The target was a DinB-like domain-containing protein from Bacteria candidate phyla, and the sequence used may be a single domain of it. Its site combined a helix near the N-terminus, a cluster of arginines, a short strand and part of a helix near the C-terminus.

Target sequence: MTLRPEQVKAKEYLEQQGSRRSAAQIQERVAAAFAAFENLLDGVSEKEARTRGLPDEWTIQEVADHVVETHRPSITELRELLVGRRPSDGPIPASLQSRDPMSRPWPDLLNDLKRIQAEAVEALAAAPDRPTDARAPVVMVINVMEPDGREQPLHWIEELDWKAYAIVFRLHVLDHLNQAKKVLKGIRGS

Starting design, a 66-residue minibinder: SMADELFEVLEQYDTDLAKTARELFEKLRDGTITSAERVELMHAVLSGFDEFPEEVSDAAWDAFKN

Here is the predicted structure of the unmutated complex.
């Protein structure tokens, strides 16, 4: 099986970030990204969260629902990795959602997000300053331009130790922070 | 934008890697960057880890993923 250059570079990026940063640096960067996402959402009203600000895109509530739903199993996997165990349940789906993303009151969803993110930051605070041998399978998604000129998502599974896992955890939240900013701009008109 | 802010940061550096990274981020800003050039951008950023501030890594990943 021939890996695409995008897959090779994504793996190299994650390995460099993990090998060149201490556990404390990784924890600090995760906490900062989580806080930035929470701070953005604190400024979003329930009406805005439920408004489809961009056609064919999630609402801010759907984005937050996705982040909460992926965080729950991600924290469990991270805790397993930190104690040197391989998570048993296979990879978390890239587009995981609750059964009805729009059903919960916005303040309740925000409170869940904050609680879950605080749990993750706390788990990282106890992390050893070294990788363990354990790895978890993680769905990686990037957009690539196919030979026919269409942009398409490229999906694959990457085996990540706890440091790379935490880095992806951070990057996932940053991606959705940027997504939420774009949606909010669509709602507010700039 | 992230790309615009990154131009100012990278302008502080006069290395060949910084020039390559700036050129590729300019293509990102202009909407002309290809998938192959996104890979090249990531390569330049990885090669410059000890030179570039950490914001460059976030911007490169964002450009690479999207």
């Amino acid at each position: 099986m021939t890996l695409r250059p995008e897959q090779v570079k994504a793996k190299e990026y994650l390995e460099q970030q993990g090998s060149r940063r201490s556990a404390a640096q990784i924890q600090e960067r995760v906490a900062a990204a989580f806080a930035a996402f929470e701070n953005l959402l604190d400024g979003v009203s329930e009406k805005e969260a439920r408004t489809r600000g961009l056609p064919d895109e999630w609402t801010i509530q759907e984005v937050a629902d996705h982040v909460v739903e992926t965080h729950r199993p991600s924290i469990t996997e991270l805790r397993e990795l930190l104690v040197g165990r391989r998570p048993s349940d296979g990879p978390i789906p890239a587009s995981l959602q609750s059964r009805d993303p729009m059903s919960r009151p916005w303040p309740d969803l925000l409170n869940d997000l904050k609680r879950i993110q605080a749990e993750a930051v706390e788990a990282l605070a106890a992390a050893p300053d070294r990788p363990t041998d354990a790895r978890a399978p993680v769905v990686m998604v990037i957009n690539v331009m196919e030979p026919d000129g269409r942009e398409q998502p490229l999906h694959w599974i990457e085996e990540l130790d706890w440091k790379a896992y935490a880095i992806v955890f951070r990057l996932h939240v940053l991606d959705h922070l940027n997504q939420a900013k774009k949606v909010l701009k669509g709602i507010r008109g700039s | 934008s992230m790309a615009d802010e990154l131009f100012e940061v990278l302008e502080q550096y006069d290395t060949d890697l910084a020039k390559t990274a700036r050129e590729l981020f300019e293509k990102l800003r202009d909407g002309t960057i290809t998938s192959a050039e996104r890979v090249e951008l990531m390569h330049a950023v990885l090669s410059g880890f000890d030179e570039f501030p950490e914001e460059v890594s976030d911007a490169a990943w964002d450009a690479f993923k999207n």

Every structure and binding effect described here was computed rather than measured. The variants formed a ranked series, each made from the best design up to that point, the current lead, and compared with it.

In the starting model, binder helix 3 ran along the target from P5 to R20. Binder helix 4 lay against the same stretch and also reached target R21, R29, R170, L171 and the strand around I142.

Trial 1 made the mutation L46M, and predicted affinity went up sharply. On binder helix 3, L46 had rested against target E12, Y13 and Q16, with a backbone hydrogen bond to Q16, and M46 kept all of these. Elsewhere, binder H43 stopped packing against target K9, and binder D58 lost its salt bridge to target R29. The contacts alone did not explain the gain, although a flexible, unbranched methionine may fit this helical surface more closely than leucine. The L46M variant became the current lead.

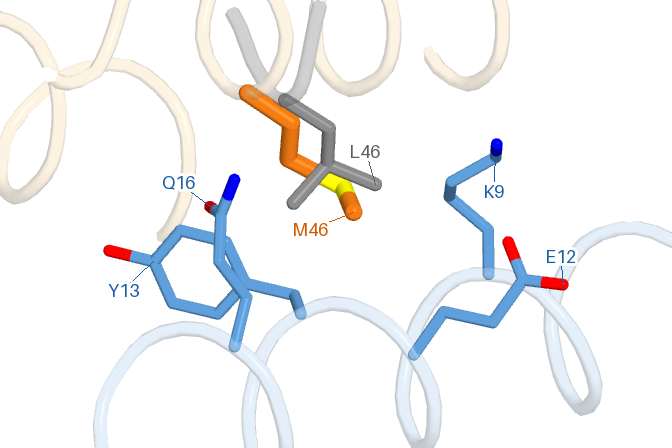
L46M beside target K9, E12, Y13 and Q16, with the old side chain in gray, the new one in orange and target residues in blue. The close-ups each come from a single predicted structure, whose polar contacts are dashed; the text counts only contacts that most of the models share.

In trial 2, F49M was predicted to weaken binding greatly. F49, also on binder helix 3, had lain against target Q16, R20 and R21. Methionine kept Q16 and R20 but touched Q17 in place of R21. A flat ring probably covers the long arginine and glutamine side chains better than a thin, mobile chain can. The current lead kept F49.

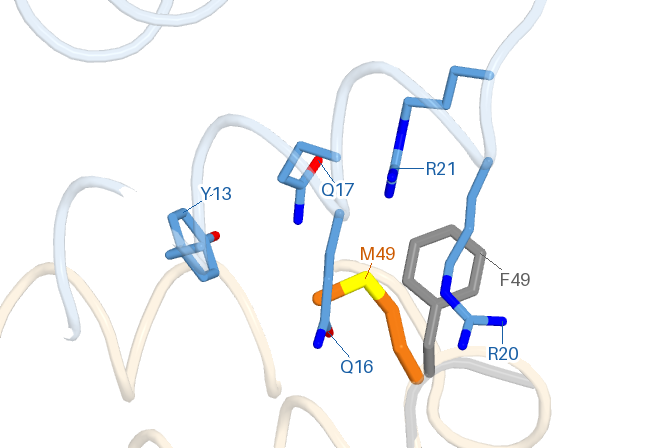
F49M with target Y13, Q16, Q17, R20 and R21.

After R38V and N66H were made together in trial 3, the modelled affinity was far lower. Binder R38, on helix 3, had only grazed target N143, and N66, the binder's last residue, had only brushed target N143, E151 and D175. The double mutant could not be placed reliably on the target. Such marginal contacts did not account for so large a loss, and neither mutation could be blamed alone. Both were dropped.

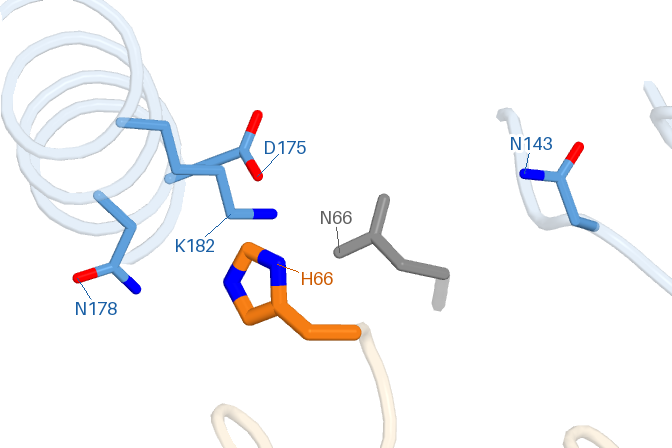
N66H, with the variant overlaid on the earlier design's pose, near target N143, D175, N178 and K182.

With F49Q in place in trial 4, the binder was expected to bind the target worse. It settled in a different pose, where Q49 touched target L174 and hydrogen-bonded to N178, away from the Q16, R20 and R21 patch that phenylalanine had covered. A polar amide may offer too little nonpolar surface to hold helix 3 on that patch. The current lead was unchanged.

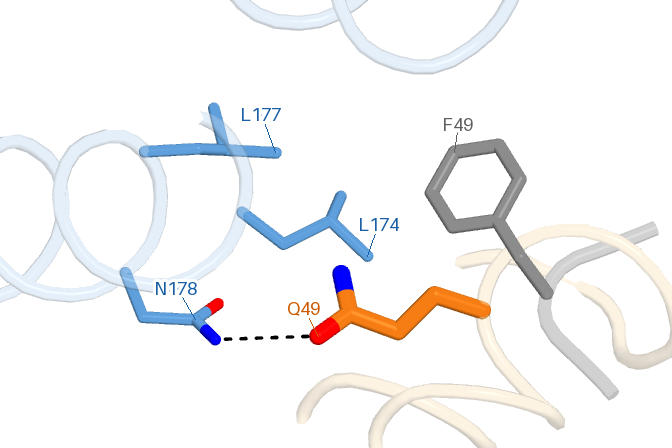
F49Q, with the old binder overlaid on the new pose, near target L174, L177 and N178.

The M42Y mutation of trial 5 seemed to do little to predicted binding. M42, on binder helix 3, had packed against target K9 and Y13. The tyrosine variant took another pose, with Y42 leaning on target D175 and hydrogen-bonding to D175 and N178. Tyrosine's hydroxyl allows polar contacts that may have offset what was lost, but the shift left open whether it suits the original spot. M42 was retained.

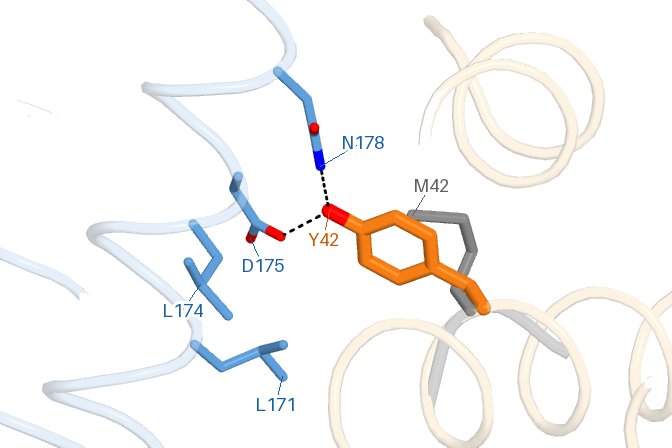
M42Y, with the old binder overlaid on the new pose, near target L171, L174, D175 and N178.

Once H43D and W61Q were made in trial 6, the computed interaction was severely undermined. Binder H43, on helix 3, had hydrogen-bonded to target K9, while W61, on helix 4, had nestled among target A10, Y13, L14, M140 and L171. No dependable pose emerged for the variant. Removing a large indole from a mostly hydrophobic pocket was a plausible cause, but neither mutation was tested alone. Neither was carried forward.

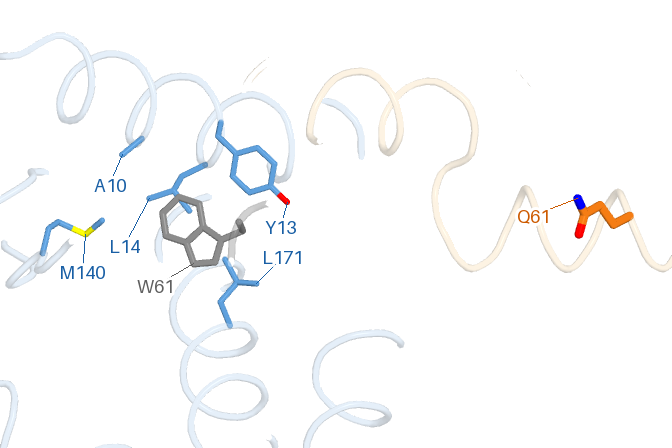
W61Q, with the variant overlaid on the earlier design's pose, among target A10, Y13, L14, M140 and L171.

Trial 7 paired F49Y with E54D, and predicted affinity stayed about level. Binder Y49 packed only against target R20, whereas F49 had also reached Q16 and R21. On binder helix 4, E54 had formed a salt bridge with target R29, and D54 paired with both R21 and R29. Keeping an aromatic ring and a negative charge probably made the pair tolerable, though a loss at one position could have masked a gain at the other. The current lead stood.

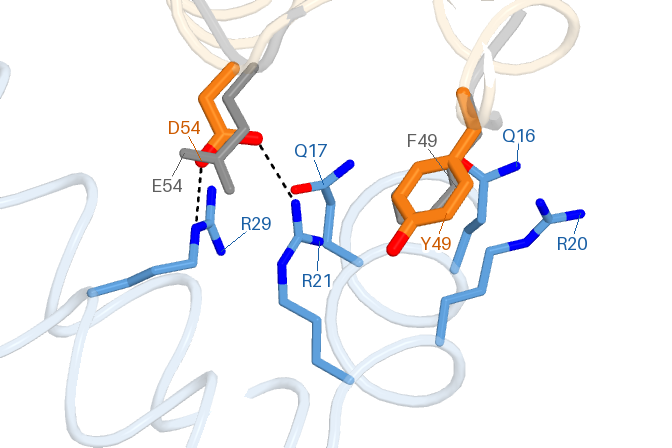
F49Y and E54D with target Q16, Q17, R20, R21 and R29.

In trial 8, F64W greatly weakened modelled binding. F64, near the end of binder helix 4, had fitted between E6, K9 and A10 on the target helix and I142 on the target strand. With tryptophan there, the binder's placement became uncertain. The gap may be large enough for a phenyl ring but too tight for an indole. The mutation was discarded.

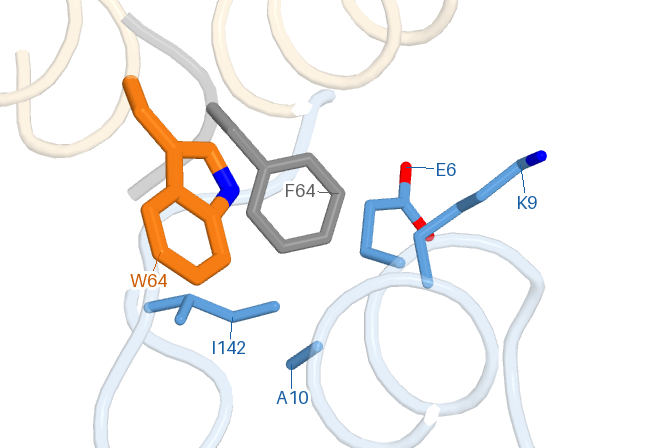
F64W with target E6, K9, A10 and I142.

With F49K in trial 9, the binder was predicted to bind far worse. The ring's packing against target Q16, R20 and R21 gave way to just a backbone hydrogen bond with R20. Binder V39 also lost its packing against target P5, as did binder S57 against target Y13. Lysine's positive charge probably sat poorly beside the arginines, but neutral methionine and glutamine had also lost ground, making the missing ring the likelier common cause. F49 stayed.

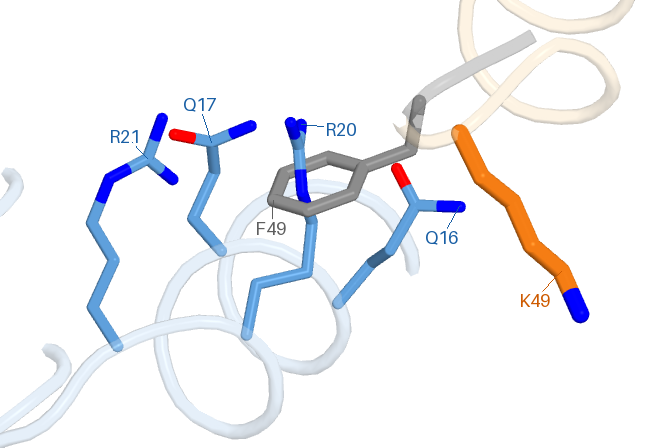
F49K with target Q16, Q17, R20 and R21.

The D58W mutation of trial 10 appeared to hurt predicted binding badly. D58, on binder helix 4, had formed a salt bridge with target R170, and the variant had no trustworthy bound arrangement. Tryptophan removed a negative charge and added bulk next to the arginine cluster, and either could have mattered. The current lead kept D58.

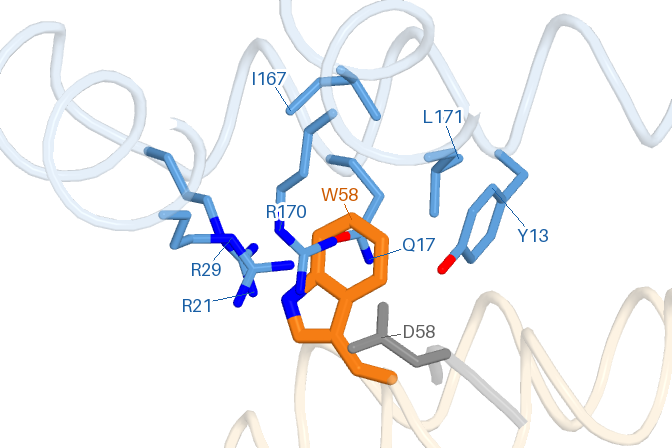
D58W, with the variant overlaid on the earlier design's pose, near target Y13, R21, R29, R170 and L171.

After R38K in trial 11, the computed affinity was higher. Binder R38 had made only glancing contact with target N143, and K38 had no lasting contact with the target, so the interface offered no clear explanation. Lysine preserved the positive charge on helix 3 with a smaller end group, and any benefit was probably indirect. R38K joined L46M in the current lead.

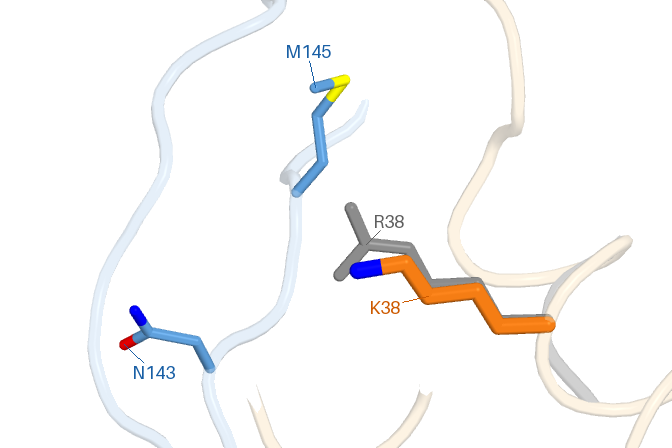
R38K with target N143 and M145.

Once E26K was made in trial 12, the modelled interaction remained much as in the current lead. Position 26 lay on binder helix 2, and neither glutamate nor lysine there engaged the target steadily. The charge reversal was presumably too far from the site to matter, and it was not kept.

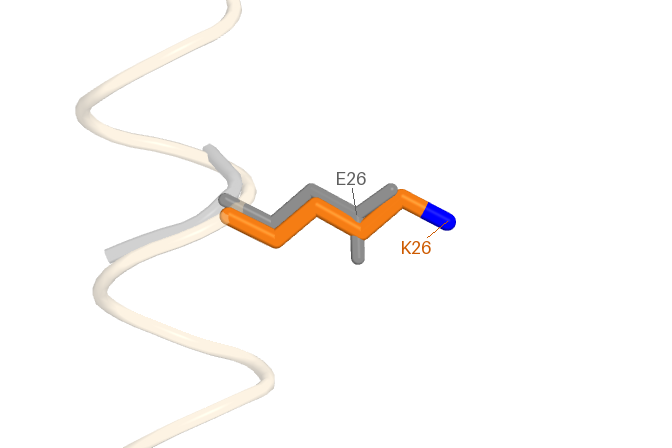
E26K, with no target residue close enough to be drawn.

Trial 13 combined A3I and F7I, and predicted affinity went up. Both positions lay on binder helix 1, with no persistent target contact before or after, so direct contacts did not explain the result. The isoleucines may have adjusted how the binder's own helices pack behind the binding face, but their separate effects were not tested. Both entered the current lead.

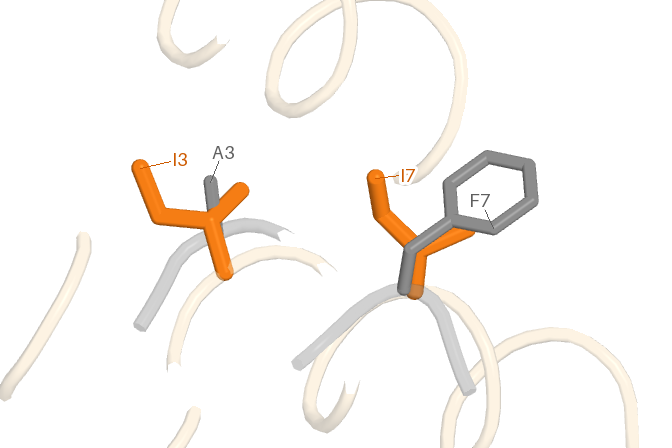
A3I and F7I, with no target residue near enough to be shown.

In trial 14, D58E was predicted to weaken binding severely. Binder D58 had paired with target R170, but the variant adopted a different pose, in which E58 lay against target K181 and formed salt bridges with K181 and K185. The charge was the same and the side chain only one methylene longer. Together with D58W, this suggested that the position depends on aspartate's short reach and that charge alone is insufficient. D58 was retained.

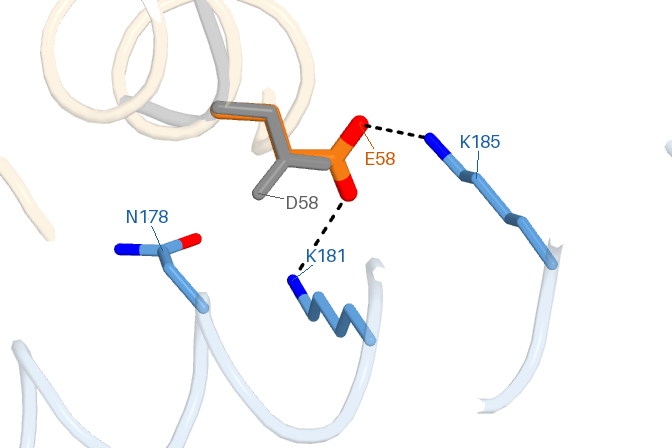
D58E, with the old binder overlaid on the new pose, near target N178, K181 and K185.

After E54F in trial 15, the expected affinity was far lower. In the current lead, binder E54 formed salt bridges with target R21, R29 and R170 and also packed against R29. The variant moved to another pose, with F54 against target A36 and L174. Phenylalanine cannot balance clustered positive charges, and losing that anchor probably let the binder shift, a reading consistent with aspartate being tolerated in trial 7. The mutation was not adopted.

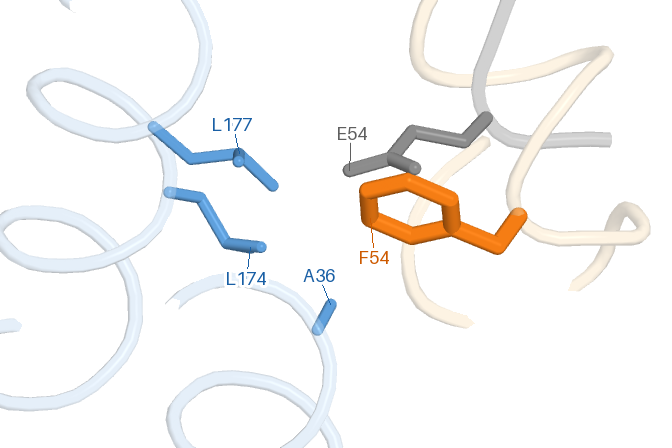
E54F, with the old binder overlaid on the new pose, near target A36, L174 and L177.

The best design overall carried A3I, F7I, R38K and L46M. Its predicted binding ranked far above that of the start, and its interface was modelled with confidence.

Final sequence: SMIDELIEVLEQYDTDLAKTARELFEKLRDGTITSAEKVELMHAVMSGFDEFPEEVSDAAWDAFKN

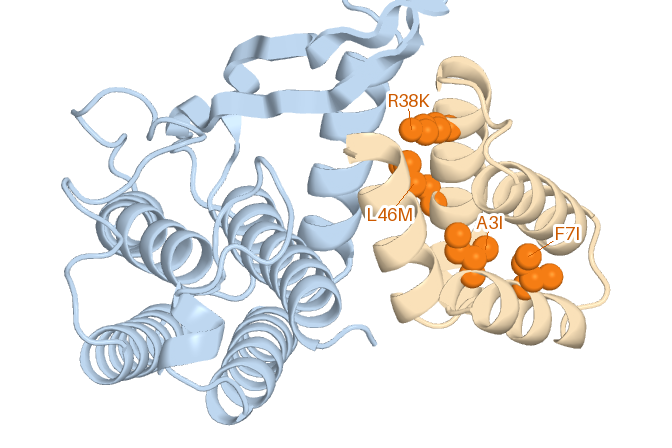
The whole final complex, with the target in pale blue, the binder in pale orange and the side chains that differ from the start as orange spheres.

Against this target, the predictions favored a two-helix face combining closely fitted nonpolar side chains with acids aimed at the arginines. On binder helix 3, they preferred methionine to leucine at 46, against target E12, Y13 and Q16, and an aromatic ring at 49, where phenylalanine covered target Q16, R20 and R21. On helix 4, the best design kept W61 in the pocket around target Y13, L14, M140 and L171, and F64 between target A10 and I142. The favored charges were an acid at binder position 54, facing target R21, R29 and R170, and specifically aspartate at 58, facing R170.

Binder V39 and M42 added packing along the target's N-terminal helix, S57 met target Y13, and D50 paired with target R20. Binder S35 and K65 hydrogen-bonded to the backbone of the target strand. Of these supporting positions, only 42 was varied. Away from direct contact, the predictions favored lysine at 38 and the isoleucine pair at 3 and 7.

The changes to avoid, by these predictions, were methionine, glutamine or lysine at binder position 49, phenylalanine in place of the acid at 54, a larger residue at 58 even with the same charge, and tryptophan at 64. H43D with W61Q, and R38V with N66H, were disfavored as pairs.